# Designing a minibinder against a HAD-IA family hydrolase

The target is a HAD-IA family hydrolase from an Actinomycetes bacterium.

Target sequence: MAPGQYSVITPMLDKVSELRKRGYATGLLTNSFAEFRPTMQRDLRFEDFSAVVESFAIGARKPEPAIYEATAQMLQVQHSEILYLDDFPQNIAMAQTFSWSTIEVRDPLLALAEIDSFLPD

Starting minibinder: MIKVLVLSVEFEFDEELSELAEKIFEFNRIPNKLTEEEKKEYAEVRKKVKEIIKERGSKAVYMKLNGFESPIKGIE

Here is the predicted structure of the unmutated complex.
């Protein structure tokens, strides 16, 4: 089946692939349940992510600080080395208290384009 | 220097699924302190969530990757 109206996710998945080829790591941080993991694995190319941080597994959720600390630990990076995209201002605000670089997503295509402004390559 | 991009997946739940999600989340905060009866309740809530997702799919839950819609909107 050619991409239909449900295939709008591809531009971001292709960006993840591109960044992996350029040597960047990628992660997912989500307030989720274990029951959604099969759907996420099917649709999101889980093998492309270095860490998938799920609120269910951590016992904390965004915007609680513990899940942000867990994210940096699982990715084995410093907080200042993270660029984070989230649609919700409260989640972005908490990320900023950890000195993460952030993009608050309002228009997904503009946010996608903004990623490159944070990458020195 | 940025070394990692972290993306978020967002789920939009109907009210029933949101209530069950809160119960699951509260059980997850104290995993080593659940009694055997609480473990049974936790399992039943999770089973109910699974059945709701299977039966109603996108009518109960919707998934986006940073505002980009999933190619599959539910179980149907």
């Amino acid at each position: 089946m050619a991409p239909g109206q449900y295939s709008v996710i591809t531009p971001m998945l292709d960006k993840v692939s591109e960044l992996r080829k350029r040597g960047y790591a990628t992660g997912l941080l989500t307030n989720s349940f274990a029951e959604f993991r099969p759907t996420m694995q099917r649709d999101l190319r889980f093998e492309d992510f270095s860490a998938v941080v799920e609120s269910f597994a951590i016992g904390a959720r965004k915007p609680e600080p513990a899940i942000y600390e867990a994210t940096a630990q699982m990715l084995q990076v410093q907080h200042s080395e993270i660029l984070y995209l989230d649609d919700f201002p409260q989640n972005i605000a908490m990320a900023q208290t950890f000195s993460w670089s952030t993009i608050e997503v309002r228009d997904p295509l503009l946010a996608l384009a903004e990623i490159d402004s944070f990458l020195p390559d | 220097m940025i070394k990692v991009l972290v993306l978020s997946v967002e789920f939009e739940f109907d009210e029933e699924l949101s209530e069950l999600a809160e119960k699951i989340f509260e059980f997850n905060r104290i995993p080593n302190k659940l009694t055997e009866e609480e473990k049974k309740e936790y399992a039943e809530v999770r089973k109910k969530v699974k059945e709701i997702i299977k039966e109603r799919g996108s009518k109960a839950v919707y998934m986006k990757l940073n505002g980009f819609e999933s190619p599959i909107k539910g179980i149907e």

All structures here were modelled, and each effect was computed by comparing the models rather than measured.

## The binder's first strand

The first design combined I2A and V6W. Binder Ile2, in the opening loop, had touched target Glu81, Leu83 and Leu119, while Val6, in the first strand, lay against target Thr71, Ile82 and Tyr84. Predicted binding was essentially unchanged, so the starting design remained the parent sequence. Trp6 kept the backbone hydrogen bonds to target Leu83 and Leu85 and spread toward Gly27, Leu28, Ala51 and Val53. Ala2 gave up some contacts but hydrogen-bonded to the backbone of target Phe118. The gains and losses may have cancelled.

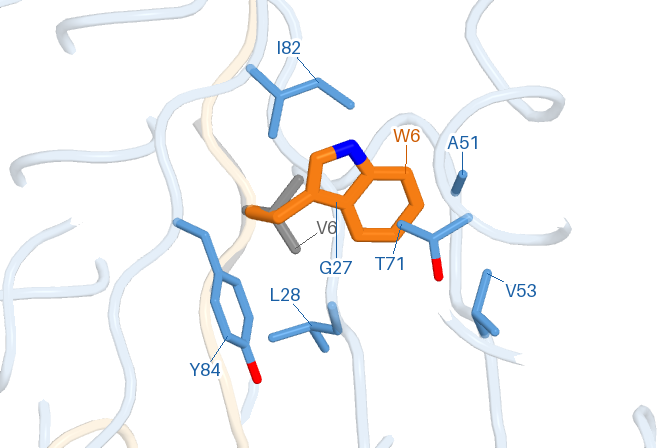
V6W near target Thr71, Ile82 and Tyr84, with the old side chain in gray, the new one in orange and target residues in blue. Dashes in these pictures mark polar contacts in a single prediction; only those that persist from model to model count as bonds in the text.

Next came K3P and F11V. Binder Lys3 had formed a salt bridge with target Glu81 and backbone hydrogen bonds with Ala25 and Glu81, and Phe11 had rested on target Ser32, Phe36 and Met40. The predicted effect was neutral, and neither mutation was kept. Pro3 lost those bonds and lay against target Leu119 and Pro120. Val11 held its neighbors and added target Phe33 and a backbone bond to Asn31, which perhaps compensated.

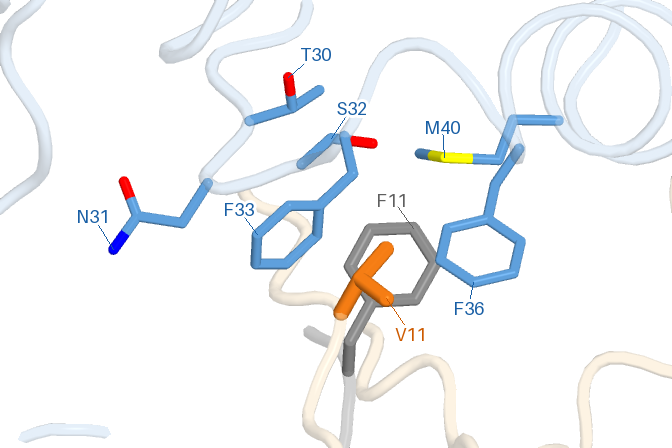
F11V among target Asn31, Ser32, Phe33, Phe36 and Met40.

## The two helices and nearby positions

V49F was paired with E76N. Val49, in the binder's second helix, had touched only target Glu35, and the terminal Glu76 had no lasting contact. The pair was computed to be favorable and became part of the parent sequence. Binder Phe49 reached target Phe33 and Phe36 as well as Glu35, while Asn76 stayed unengaged. Burying an aromatic ring against two others is the likelier explanation, although the mutations were not tested separately.

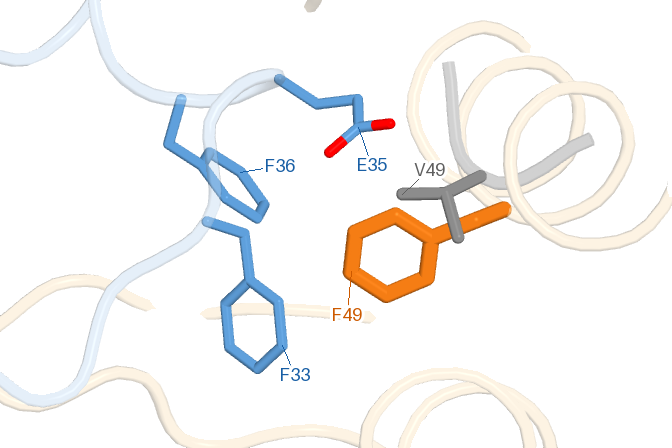
V49F beside target Phe33, Glu35 and Phe36.

Another design introduced F25Y along with the reversion F49V. Phe25, in the binder's first helix, had leaned on target Ala60 and Arg61, and Phe49 on the aromatic patch just described. This design ranked worse and was dropped. Tyr25 kept its neighbors and hydrogen-bonded to target Glu64, but Val49 no longer reached Phe33 or Phe36. Either the lost ring contacts or the cost of accommodating a hydroxyl could have outweighed the new bond.

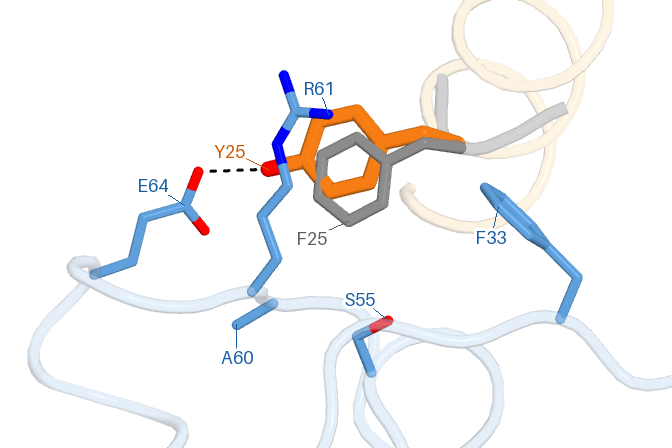
F25Y near target Ala60, Arg61 and Glu64.

I24T and F25T placed adjacent threonines in the first helix, where binder Ile24 had touched target Phe33 and Phe25 had met Ala60 and Arg61. Computed binding went down, and the parent sequence stood. Thr24 still touched Phe33, but Thr25 retained only Arg61. Threonine offers less nonpolar surface and suits helices poorly, and either property may have mattered.

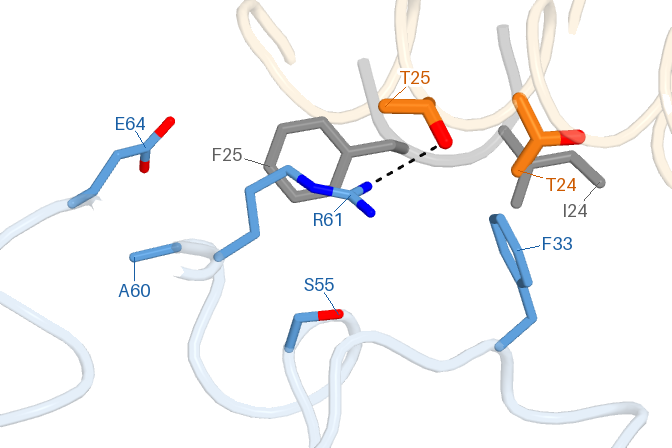
I24T and F25T near target Phe33, Ala60 and Arg61.

E10Q was then combined with F25R. Glu10, in the binder's first strand, had formed a salt bridge with target Lys62 and touched Phe88, close to the like-charged Asp86. Phe25 again began beside target Ala60 and Arg61. The predicted effect was negative, so both were discarded. Gln10 kept only Phe88. Arg25 touched target Phe33 but brought positive charge near Arg61, and binder Glu22 lost its salt bridge to that arginine, which suggests repulsion.

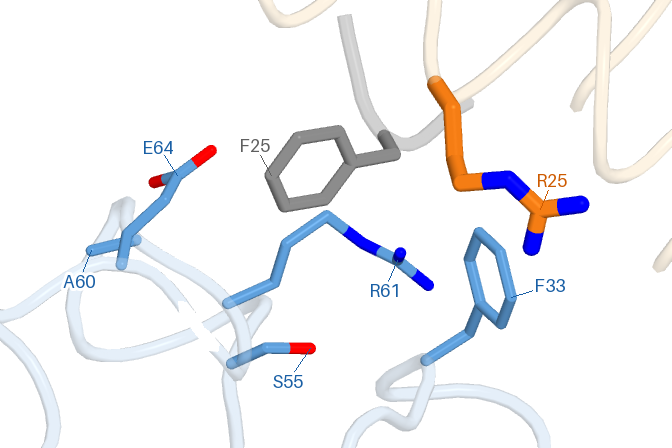
F25R near target Phe33, Arg61 and Glu64.

The next mutations were E22W and I75Y. Binder Glu22, in the first helix, had paired with target Arg61, whereas Ile75, in the tail, only grazed target Glu35. The combination was predicted to impair binding and was not retained. Trp22 lay against Arg61 without any charge pairing, and Tyr75 found no stable partner. The missing salt bridge was the more plausible cause.

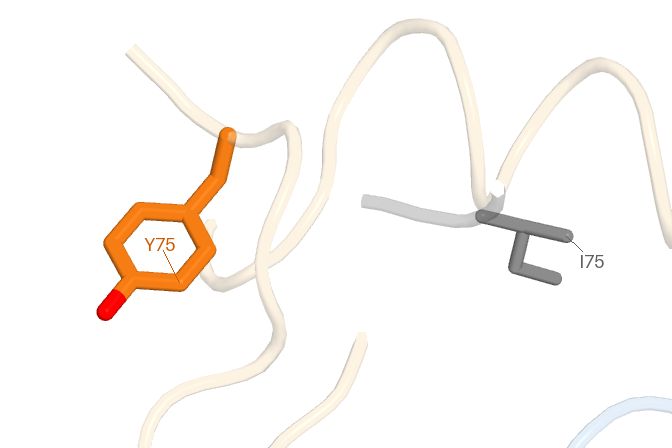
I75Y, with the old binder laid onto the new pose and no target residue close enough to be drawn.

E10M and R46N replaced two charged binder residues. Glu10 had formed a salt bridge with target Lys62, and Arg46, in the second helix, had formed one with target Glu35. The design was computed to be unfavorable and was set aside. Met10 touched only target Phe88, and Asn46 hardly reached Glu35. Losing both bridges probably hurt, though their shares could not be separated.

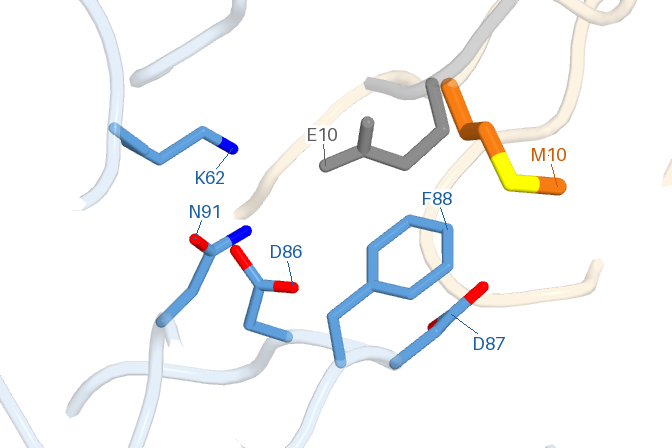
E10M near target Lys62, Asp86 and Phe88.

## The strands and the loop at position 66

L5I was tested with F68Y. Binder Leu5 had nestled against target Leu19, Leu83 and Ile115. Phe68, in the third strand, had covered target Val8, Ile9, Met12, Pro108 and Leu109. The design ranked level with the parent sequence, which was retained. Ile5 kept its backbone bonds and exchanged target Ile115 for Tyr24, while Tyr68 covered much the same surface as before. Both substitutions seemed conservative enough to preserve the fit.

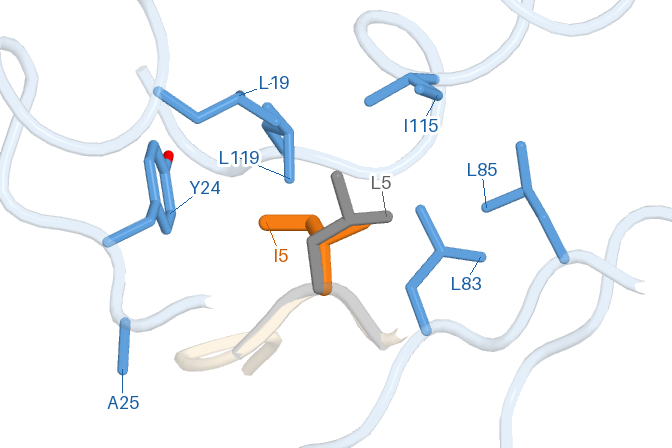
L5I among target Leu19, Tyr24, Leu83 and Ile115.

L7M and L65N followed. Binder Leu7 had contacted target Met12, Phe49 and Leu85, and Leu65, in the second strand, had contacted target Ile9, Met12 and Leu13. Computed binding hardly moved, and neither was adopted. Met7 preserved the backbone pairing and traded target Leu85 for Leu13 and Leu28, while Asn65 kept only Ile9. The flexible methionine may have covered some of the surface that Leu65 vacated.

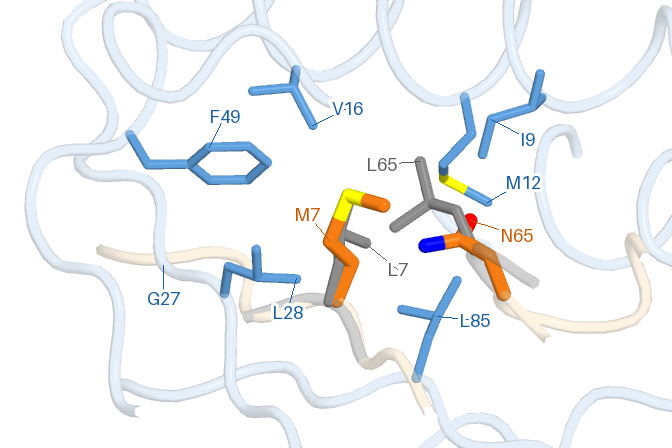
L7M and L65N near target Ile9, Met12, Leu28 and Phe49.

I53R and F68K added positive charges. Ile53, in the binder's second helix, had touched target Phe36, and Phe68 had occupied the nonpolar patch around target Ile9 and Pro108. No clear effect was predicted, leaving the parent sequence in place. Arg53 still met Phe36, but Lys68 touched only target Val8. The first strand gained backbone bonds, yet the contacts did not readily explain why losing the ring cost so little.

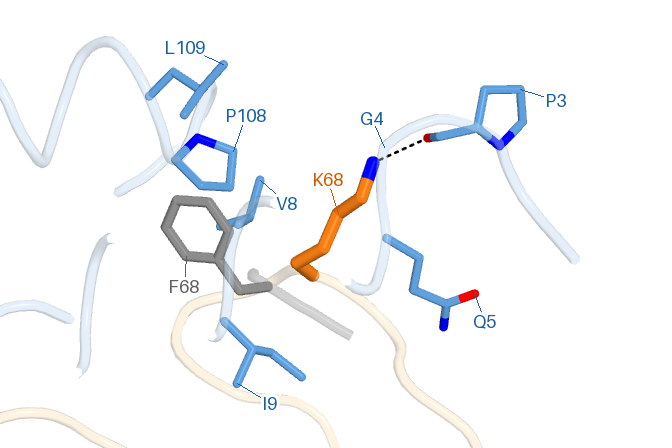
F68K near target Val8, Ile9, Pro108 and Leu109.

A21L was combined with N66E. Ala21, in the binder's first helix, had touched target Phe33. Asn66, in a loop, had rested on target Leu85 and hydrogen-bonded to its backbone. The predicted effect was strongly negative, and the pair was rejected. Glu66 bonded to the backbone of target Asp86 instead and lay against Met12, Leu85 and Val105, putting a charge in a nonpolar spot next to acidic residues. Leu21 touched Phe33, while binder Phe49 and Ile53 lost their contacts with target Phe33 and Phe36, respectively. Charge burial, crowding or both could have been responsible.

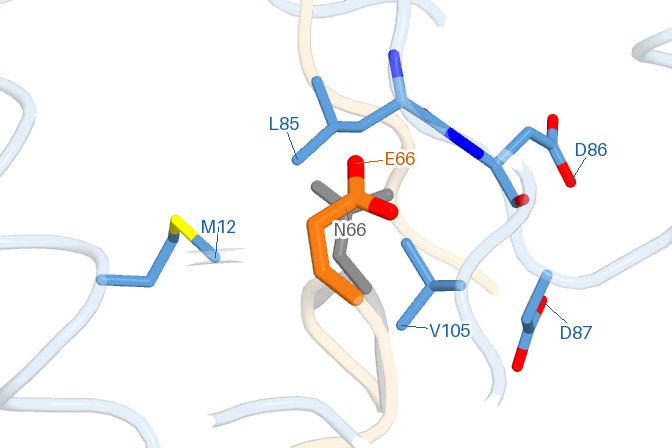
N66E near target Met12, Leu85, Asp86 and Val105.

## Around target Phe56, Phe36 and Leu85

N28D and R29K altered neighbors in the binder's first helix. Asn28 had touched target Phe56, and Arg29 had formed a salt bridge with target Glu64 while sitting near the like-charged Arg61. This design ranked better and became the parent sequence. Asp28 stayed on Phe56, and Lys29 kept both charge interactions and added target Gly59. Binder Phe25 shifted from target Ala60 toward Asn31 and Phe33. Better seating of the helix, or added negative charge in the region of Arg61, might account for the gain.

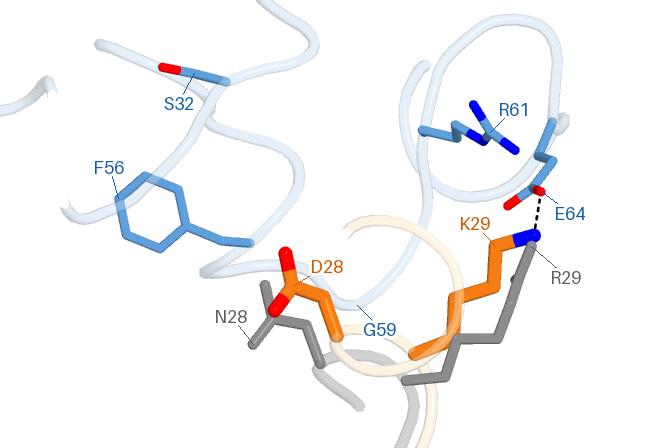
N28D and R29K near target Phe56, Gly59, Arg61 and Glu64.

L7V and I53L were then introduced. Binder Leu7 had lain among target Met12, Phe49 and Leu85, and Ile53 against target Phe36. The pair was computed to be neutral and was not carried forward. Val7 kept its backbone bonds and exchanged target Leu85 for Val16 and Leu28, while Leu53 stayed on Phe36. Both sites apparently accepted different aliphatic shapes.

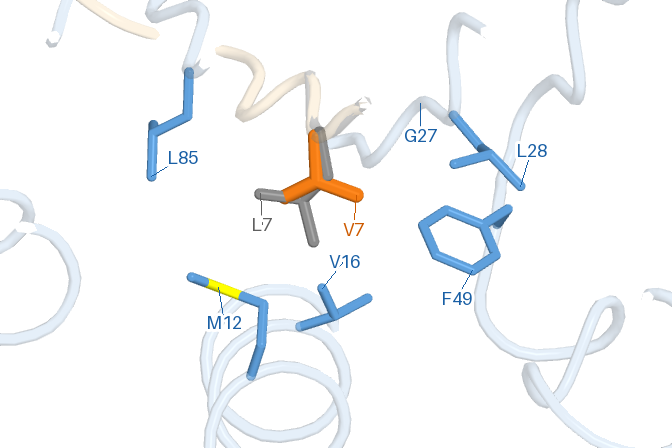
L7V among target Met12, Val16, Leu28 and Phe49.

F49E was paired with F68W. In this parent sequence, binder Phe49 had touched target Phe33 and Phe36, and Phe68 the patch around target Ile9, Met12 and Pro108. Predicted binding stayed about the same, so neither was kept. Glu49 lost the aromatic contacts and sat near the like-charged target Glu35. Trp68 covered much of its patch and hydrogen-bonded to the backbone of target Val8. That bond and new ones along the first strand may have offset the loss, or the ring at 49 may have mattered less than it first appeared.

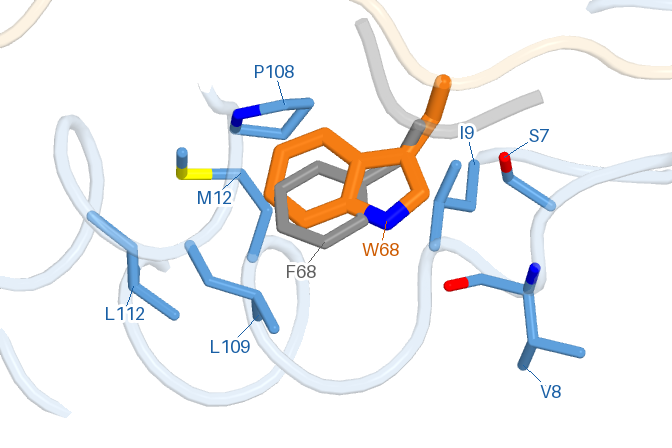
F68W near target Val8, Ile9, Met12 and Pro108.

Another design carried E10V and P71R. Binder Glu10 had paired with target Lys62 near Asp86, and Pro71, in the third strand, had touched target Gln5. The ranking was essentially unchanged, as was the parent sequence. Val10 kept only target Phe88, and Arg71 just brushed Asp43. The Lys62 bridge thus looked dispensable, perhaps because removing Glu10 also relieved repulsion from Asp86. This cast suspicion on F25R and R46N in the earlier designs that lost it.

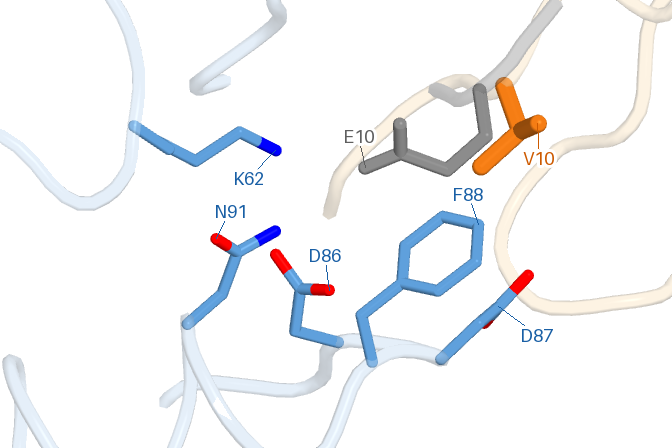
E10V near target Lys62, Asp86 and Phe88.

N66S was combined with G74E. Binder Asn66 had touched target Leu85 and bonded to its backbone, while Gly74, in the tail, had no persistent contact. The pair was predicted to improve binding and was adopted. Ser66 kept both interactions with a smaller side chain, and the backbone of Glu74 hydrogen-bonded to target Thr39. Binder Ser8 also gained hydrogen bonds to target Lys62 and Asp86. Serine may have let the strand settle more closely, or the tail may have become better anchored.

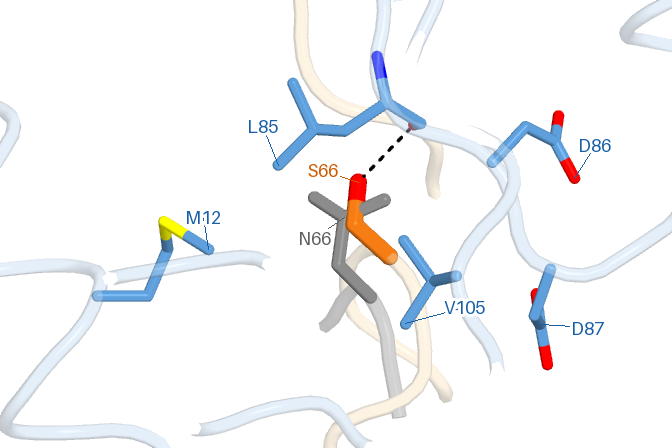
N66S near target Met12, Leu85 and Asp86.

## What the predictions favor

The best design carried N28D, R29K, V49F, N66S, G74E and E76N. It ranked far better than the starting design, and its interface was modelled with confidence.

Final minibinder: MIKVLVLSVEFEFDEELSELAEKIFEFDKIPNKLTEEEKKEYAEVRKKFKEIIKERGSKAVYMKLSGFESPIKEIN

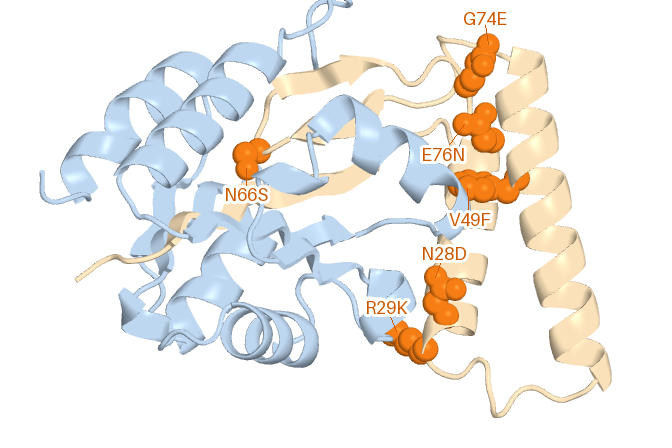
The final complex, with the target in pale blue, the binder in pale orange and the side chains that differ from the start as orange spheres.

The predictions favor a binder strand, roughly residues 3 to 9, that pairs through its backbone with target Ala25 to Asn31 on one side and Glu81 to Leu85 on the other. Nonpolar side chains suited binder positions 4 to 7, with latitude in size at 5, 6 and 7. Target Phe33 and Phe36 formed another anchor, covered by binder Phe11, Phe13, Phe25, Phe49 and Ile53. Every design that replaced Phe25 ranked worse, though always with a second mutation present.

Around these anchors, the models favor complementary charges: binder Glu22 for target Arg61, Lys29 for Glu64 and Arg46 for Glu35, with Asp28 beside Lys29. A small, neutral hydrogen-bonding residue suited position 66, while positions 10 and 68 could vary without a net predicted loss.

The changes to avoid, each implicated only as half of a pair, are a positive or small polar residue at 25, loss of the salt bridge at 22 or 46, and above all a bulkier residue at 21 together with an acidic one at 66.